A tyrosine on a helix, surrounded by antibody side chains, is the landmark of this binding site. It belongs to the target, a HicB-like antitoxin domain-containing protein from Lachnospiraceae.

Target sequence: MTYYYPAVIRKKEDGYRVDVIDLEDCYGEGKTKEEALEDARYAGVNWLLVESEESMDFPRQTHLDDIVLGEGEEKTMLAFLMPKEGWDE

Starting antibody Fv: VH: QVQLVQSGAEVKKPGASVKVSCKVSGYTDTPYAIHWVRQAPGKGLEWMGGFFSRRGKAIYAQKFQGRVTMTEDTSTDTAYMELSSLRSEDTAVYYCATDNRGTGALYAFDPWGRGTLVTVSS VL: QSALTQPPSASGSPGQSVTISCTGTSSFDIDSAYLSWYQQHPGKAPKLMIYEASKRPSGVPDRFSGSKSGNTASLTVSGLQAEDEADYYCSSLGFGPDLYVFGTGTKVTVL

Co-folded model of the target and the binder:
């Protein structure tokens, strides 16, 4: 099962930070953009796994077009690949 | 490099509890989770659960639900695993391990602590 | 019963190759993204050998390789050396009753 959430990529002095804006305190960091994105994907999968232990009522996705960027920021949609559920689901 | 330093071996009687500590040091990127894995003598590895620091919550293996508590003291960077109502079958080496966030080996356990032997005998 | 099944043992002579399987049950689908392999010598903590089914961490020799076909992951140790005699475990993240599971373990003997 794949879940999609928008993220904001922010350039920092020592690299990049990627925030998954609909998931509270969910972000990745890295020296390169690609490293920060991969770290954010891992953070997002972990976030959703912990949440699923309590509820499958995941946060609503903000539409990518509704995100207002600051100077030098980028936006993208991240895919969070989750373990498959049972065979008939 | 990240190091996981575990508390020393313990001997317990049936019905007691044990609390094993795992101090995390040397990281540049805080791990997302501290996991606990045990191994009875001559047996395989058994995932017990993990504590997810940013979420402040633990996820437990079903076998241990109700007997295990996993916590973290962020002021000392120390994770704890407490197992109650001990039985002889709980005799095992208890390991802590982290995700390998800094090297990209995600969903894997690296590094590991050296293990803590807990012996349950009357 | 574990959701990941391994043969209990495997053996080979020095210089040969040994392949260890890790097979998911009918209700557990292995995904390469979540599959890892560990080597464990007696009295020692496990060591990560393979992640994402086929990737090697820094410091792991390239004679260790991993692959996946269908619902079976494989670890191959080529050019067997005496130090490769150890127990080997696969592991995976999943949505089963437990968030993580280890395989049943394989003892590799170097003859």
């Amino acid at each position: 099962m794949t879940y999609y959430y928008p993220a904001v990529i922010r350039k920092k002095e020592d690299g990049y930070r990627v925030d998954v804006i609909d998931l509270e305190d969910c972000y990745g960091e890295g020296k390169t953009k690609e490293e920060a994105l991969e770290d954010a994907r891992y953070a997002g999968v972990n976030w959703l796994l912990v949440e699923s232990e309590e509820s499958m009522d995941f946060p609503r996705q903000t539409h990518l077009d509704d995100i207002v960027l600051g100077e030098g920021e980028e936006k993208t949609m991240l895919a969070f690949l989750m373990p498959k559920e049972g065979w008939d689901e | 490099q990240v190091q996981l330093v575990q508390s020393g071996a313990e001997v317990k009687k049936p019905g007691a509890s044990v609390k094993v500590s795992c101090k995390v040091s040397g990281y540049t990127d805080t791990p997302y989770a501290i996991h606990w894995v045990r191994q009875a003598p001559g047996k395989g590895l058994e995932w017990m659960g993990g504590f997810f620091s940013r979420r402040g919550k633990a996820i437990y293996a079903q076998k241990f639900q109700g007997r295990v508590t996993m916590t973290e003291d962020t002021s000392t960077d120390t994770a704890y695993m407490e197992l109650s109502s001990l039985r002889s079958e709980d005799t095992a080496v208890y390991y802590c391990a982290t995700d390998n966030r800094g090297t990209g080996a995600l969903y894997a356990f690296d590094p590991w602590g050296r293990g803590t032997l807990v012996t349950v005998s009357s | 019963q574990s959701a990941l099944t391994q043969p209990p043992s495997a053996s080979g002579s020095p210089g040969q190759s040994v392949t260890i399987s890790c097979t998911g049950t009918s209700s557990f689908d292995i995904d390469s993204a979540y599959l890892s392999w560990y080597q464990q010598h007696p009295g020692k903590a496990p060591k990560l050998m393979i992640y994402e089914a086929s990737k090697r961490p820094s410091g792991v020799p390239d004679r260790f390789s991993g692959s996946k076909s269908g619902n079976t992951a494989s670890l191959t140790v080529s050019g067997l050396q005496a130090e490769d005699e150890a127990d080997y475990y696969c592991s995976s993240l999943g949505f089963g009753p437990d968030l993580y599971v280890f395989g049943t373990g394989t003892k590799v003997t170097v003859l």

Antibody residues carry the prefix HC (heavy chain) or LC (light chain), numbered sequentially along each chain; unprefixed residues are the target's. All structures and outcomes here are computed predictions rather than measurements. Each round starts from, and is compared with, the best design so far, and only improvements carry forward.

## Round 1: HC K57E

Does HC K57E improve recognition of the target? No, predicted recognition worsens. In CDR-H2, the lysine rests against V50 and forms a salt bridge with E54. Glutamate keeps the V50 contact but puts a negative charge beside E54, probably turning attraction into repulsion.

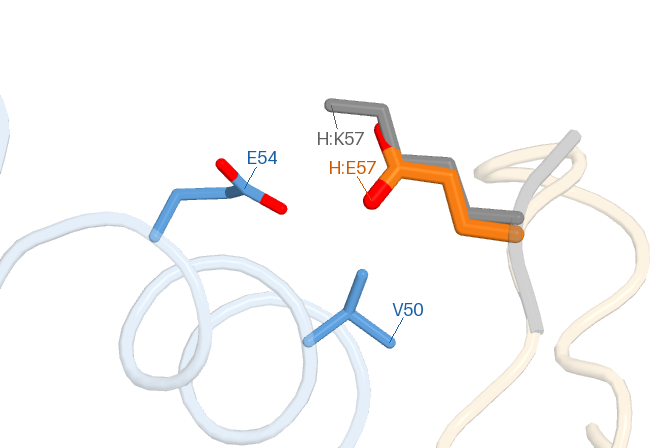
HC K57E beside V50 and E54, with the old side chain gray, the new one orange and target residues blue. In every panel, a dashed line is a polar contact in that particular model; only those that persist from model to model count as bonds in the text.

## Round 2: HC R54Y

Does the HC R54Y variant lose affinity? Yes, it is predicted to. This CDR-H2 arginine lies against Y27 and hydrogen-bonds to it, backbone included. Tyrosine only grazes D25, A43 and W47, and a new contact between LC P97 and W87 apparently cannot compensate.

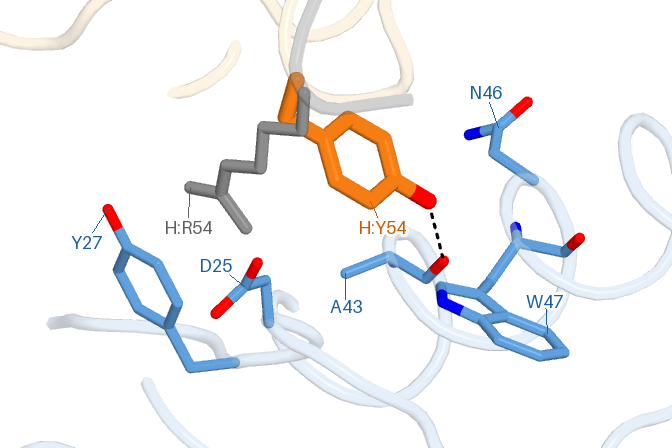
HC R54Y with D25, Y27, A43 and W47.

## Round 3: HC Y107F/LC D98Q

Does HC Y107F/LC D98Q make a weaker binder? No, a stronger one is predicted, and both mutations carry forward. In CDR-H3, phenylalanine meets Y42 and V45 just as tyrosine did, while neither residue at LC 98, in CDR-L3, holds a steady contact. Shedding a hydroxyl or a negative charge might help, but the contacts don't explain the gain.

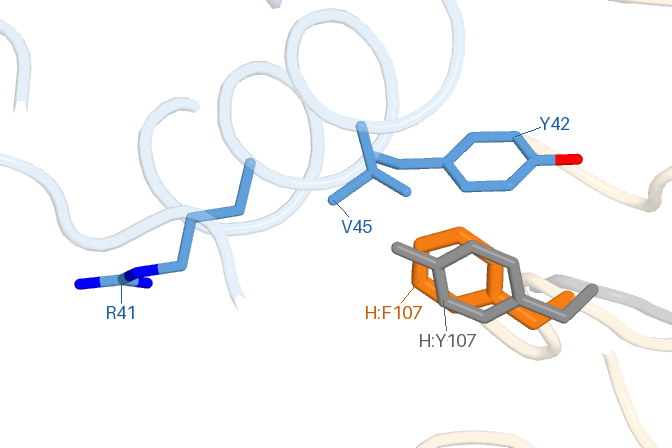
HC Y107F near R41, Y42 and V45.

## Round 4: HC R55P/HC F107L

Say we introduce HC R55P/HC F107L: gain, loss or no real change in binding? A large predicted loss. Proline still touches W47 and V50 from CDR-H2, but gives up arginine's salt bridge to E51 and hydrogen bond to the W47 backbone. Leucine loses the ring's hold on Y42 and V45. Either change could be responsible.

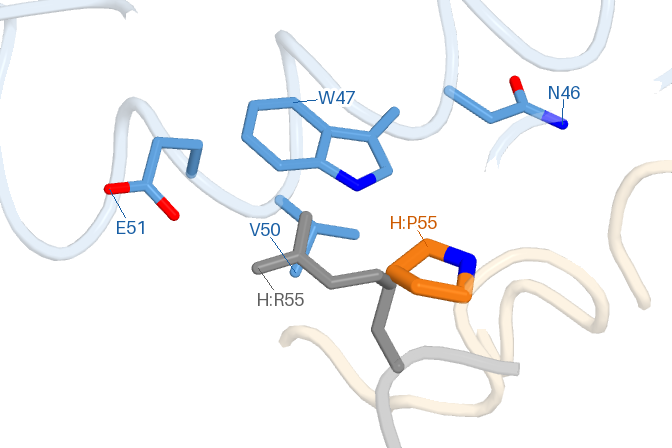
HC R55P beside W47, V50 and E51.

## Round 5: HC Y32R/HC F52Q

Is HC Y32R/HC F52Q affinity-enhancing, affinity-reducing or neutral? Strongly reducing, as modelled. The CDR-H1 tyrosine hydrogen-bonds to D39 and the Y27 backbone while nestling against D39, Y42 and A43. Arginine pairs with D39 and keeps Y42, but loses Y27 and A43. In CDR-H2, glutamine merely brushes N46 and V50, where phenylalanine packed. A new salt bridge from HC R54 to D39 does not rescue the pair.

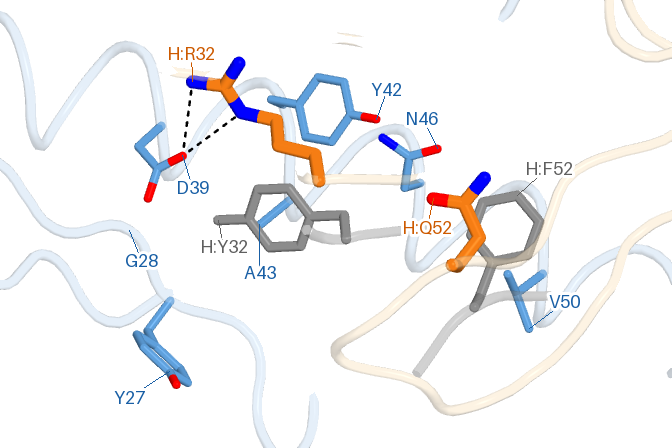
HC Y32R/HC F52Q with Y27, D39, Y42, A43, N46 and V50.

## Round 6: HC D29N/LC D29W/LC L99Y

Does HC D29N/LC D29W/LC L99Y improve recognition? No, predicted recognition is about the same, so none is kept. Asparagine in CDR-H1 removes a negative charge near E29, and tyrosine in CDR-L3 retains the L49 contact while adding a hydrogen bond to E53. Tryptophan in CDR-L1, however, loosens the contact with K84. Gains and losses may cancel.

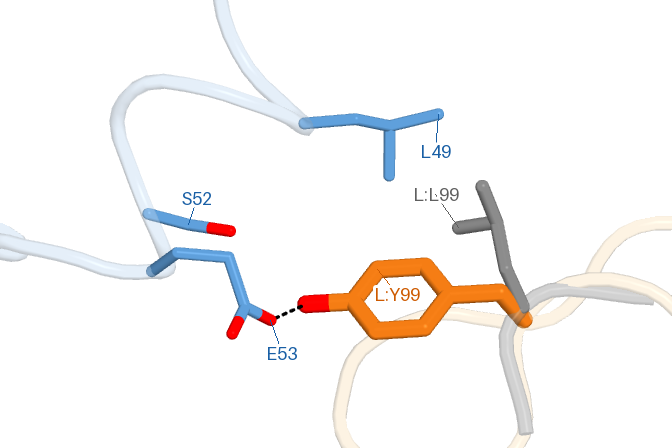
LC L99Y near L49, S52 and E53.

## Round 7: HC R54H

Does the HC R54H variant lose affinity? Yes, computed affinity falls. Histidine only skims Y27, losing arginine's packing and backbone hydrogen bond. As with tyrosine earlier, a ring seems a poor substitute for a long, flexible hydrogen-bond donor.

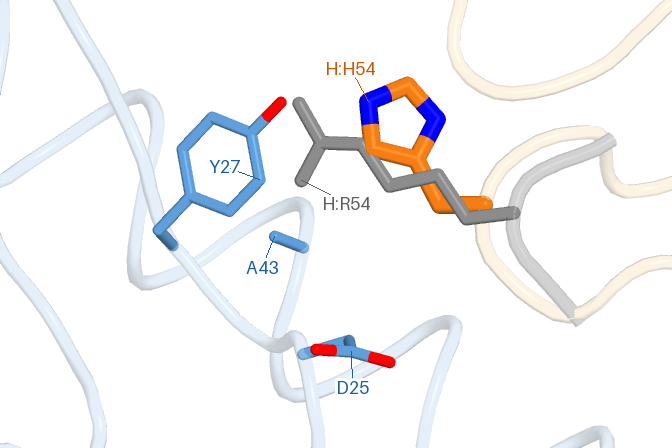
HC R54H with D25, Y27 and A43.

## Round 8: HC R101P

Does HC R101P weaken binding? Yes, weaker binding is predicted. The CDR-H3 arginine forms a salt bridge with D39, whereas proline makes no lasting contact. Losing that charge pair is the likely cost, though proline may also constrain the loop.

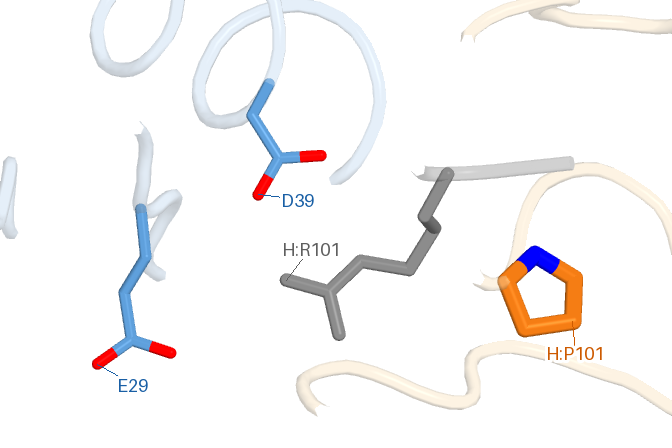
HC R101P near E29 and D39.

## Round 9: HC F52L

Suppose we make HC F52L: gain, loss or no real change? A large loss in predicted binding. Phenylalanine spans N46 and V50, a helical turn apart, but leucine reaches only N46. HC Y32 also slips off A43, although HC R54 gains a salt bridge to D39. Being hydrophobic is apparently insufficient here without the breadth of a ring.

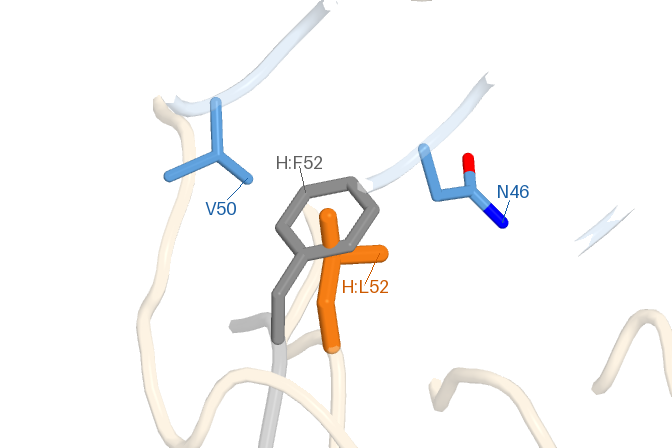
HC F52L beside N46 and V50.

## Round 10: HC R54V/HC R55M/LC Y34I

Does HC R54V/HC R55M/LC Y34I enhance affinity, reduce it or leave it alone? It sharply reduces predicted affinity. The original side chains hydrogen-bond to the backbone at Y27, W47 and L81, respectively, which none of the replacements can do. The variant cannot be placed reliably on the target, so its contacts are unknown.

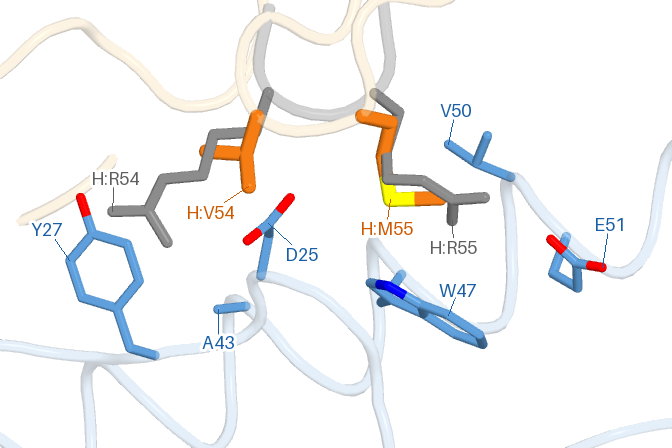
HC R54V/HC R55M with Y27, W47, V50 and E51.

## Round 11: LC G94D

Does LC G94D confer better recognition? No, modelled recognition worsens. This CDR-L3 glycine lightly touches P83. Aspartate finds no steady partner, and neighbouring LC F95 loses contact with S52 and M56, suggesting that the added side chain disturbs the loop.

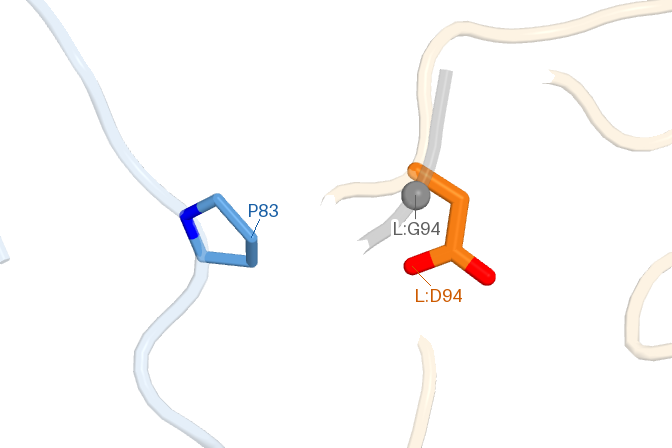
LC G94D near P83.

## Round 12: LC Y34S

Does the LC Y34S variant give up affinity? Yes, predicted affinity drops. The CDR-L1 tyrosine sits against P83 and hydrogen-bonds to the L81 backbone. Serine, presumably too short, does neither, and LC D29 also loses its contact with K84.

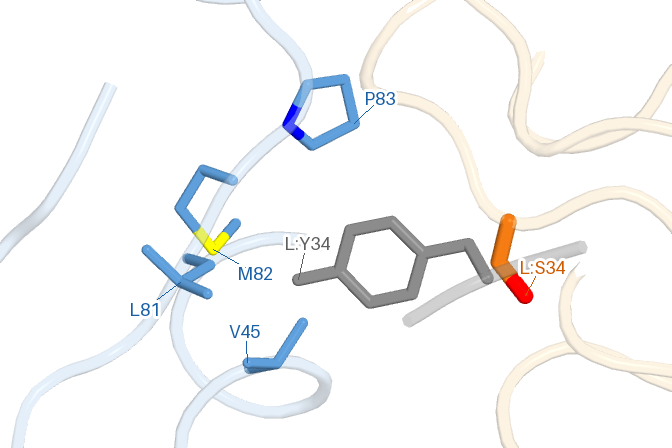
LC Y34S with V45, L81, M82 and P83.

## Round 13: HC I59Y/HC F107Y

Does HC I59Y/HC F107Y make a weaker binder? Yes, much weaker in the prediction. The CDR-H2 isoleucine fits against L49, V50 and E53, and its replacement loses V50. HC 107 regains its hydroxyl and still contacts Y42 and V45. The visible damage is at HC 59, but the reversal of a retained mutation may also matter.

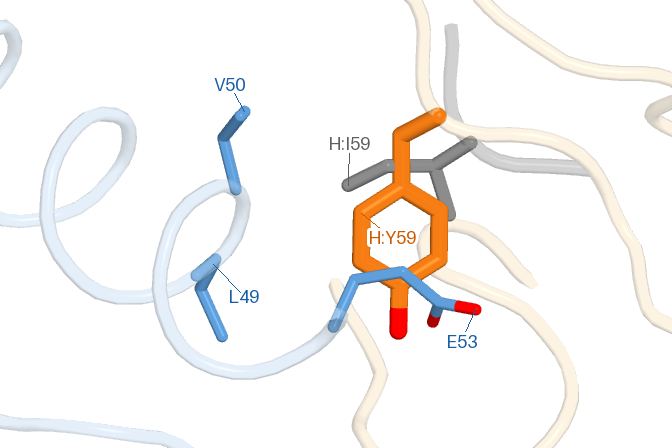
HC I59Y beside L49, V50 and E53.

## Round 14: HC D29F/HC L106Y/LC Y34F

Say we build in HC D29F/HC L106Y/LC Y34F: gain, loss or no real change? A predicted gain, and all three carry forward. At HC 29, phenylalanine rests on E29, replacing a like-charge encounter. The CDR-H3 tyrosine keeps leucine's contacts with E38 and Y42 and adds packing and a hydrogen bond to D39. LC F34 gives up a backbone hydrogen bond but lies along L81, M82 and P83. Each could plausibly contribute.

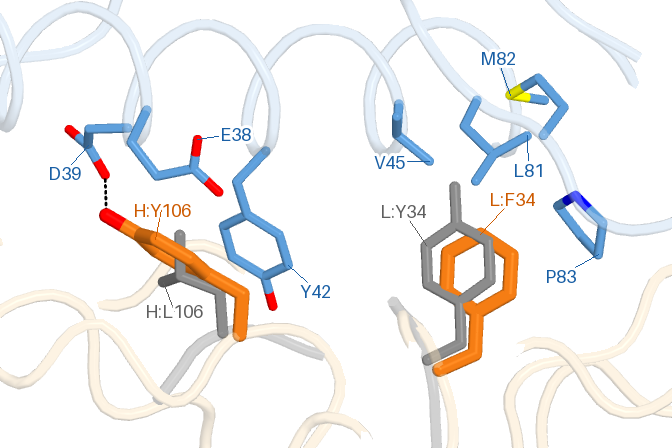
HC L106Y/LC Y34F with E38, D39, Y42, L81, M82 and P83.

## Round 15: HC A33V

Is HC A33V affinity-enhancing, affinity-reducing or neutral? Enhancing, by prediction, so it is kept. The CDR-H1 alanine has no steady contact, while valine just reaches Y42 and N46. Elsewhere, HC D99 gains a hydrogen bond to Y42, and LC F95 picks up L49 while losing a backbone hydrogen bond to G86. The benefit may come indirectly, from small shifts across the interface.

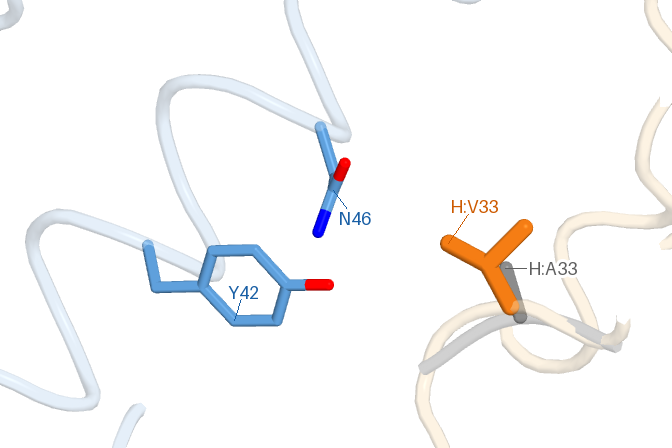
HC A33V near Y42 and N46.

## Round 16: HC F52Y/LC F95Y/LC G96K

Does HC F52Y/LC F95Y/LC G96K improve recognition? No, computed recognition is essentially unchanged, and the mutations are dropped. HC Y52 still spans N46 and V50. In CDR-L3, LC F95 touches L49, S52 and the stretch from M82 to E85, of which tyrosine keeps only E85. The new lysine grazes S52, E53, E85 and W87, and HC K57 regains its salt bridge to E54, perhaps offsetting the lost packing.

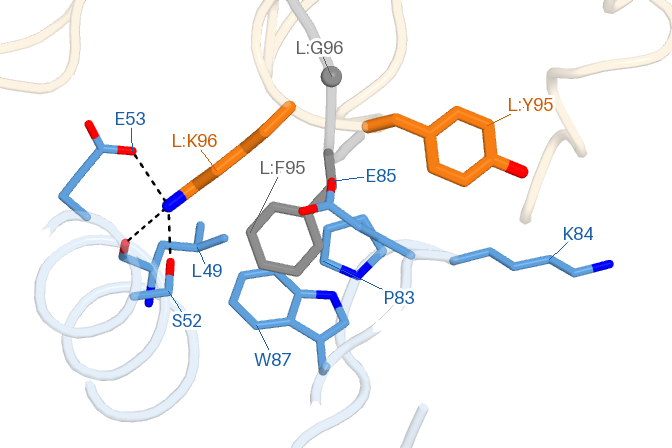
LC F95Y/LC G96K with L49, S52, E53, P83, E85 and W87.

## What this target wants

The best design overall comes from round 15 and is predicted to bind far better than the start. It carries HC D29F/A33V/L106Y/Y107F and LC Y34F/D98Q.

Final sequence: VH: QVQLVQSGAEVKKPGASVKVSCKVSGYTFTPYVIHWVRQAPGKGLEWMGGFFSRRGKAIYAQKFQGRVTMTEDTSTDTAYMELSSLRSEDTAVYYCATDNRGTGAYFAFDPWGRGTLVTVSS VL: QSALTQPPSASGSPGQSVTISCTGTSSFDIDSAFLSWYQQHPGKAPKLMIYEASKRPSGVPDRFSGSKSGNTASLTVSGLQAEDEADYYCSSLGFGPQLYVFGTGTKVTVL

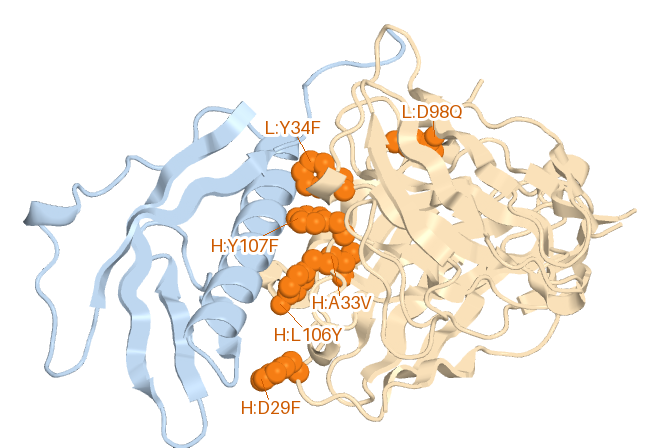
The final complex, with the target pale blue, the binder pale orange and side chains that differ from the start as orange spheres.

The predictions favor aromatic rings along the target's helix: HC Y32, HC Y106 and HC F107 around Y42, and a ring at HC 52 across N46 and V50. HC D99 hydrogen-bonds to Y42, valine beats alanine at HC 33, and HC I59 covers L49, V50 and E53. Of these positions, only HC 33 and HC 52 are tested alone.

Around that core, they favor long, positive side chains: HC R54 at the Y27 backbone, HC K57 near E54, HC R101 at D39 and, less certainly, HC R55 at E51. The stretch around P83 appears to suit a ring at LC 34, with or without a hydroxyl, and glycine at LC 94. LC F95 covers much of it, though those contacts may be replaceable.

The predictions argue against acids at HC 57 or LC 94, smaller residues in place of the interface rings, and trading away arginines that bond to the target's backbone or acidic side chains.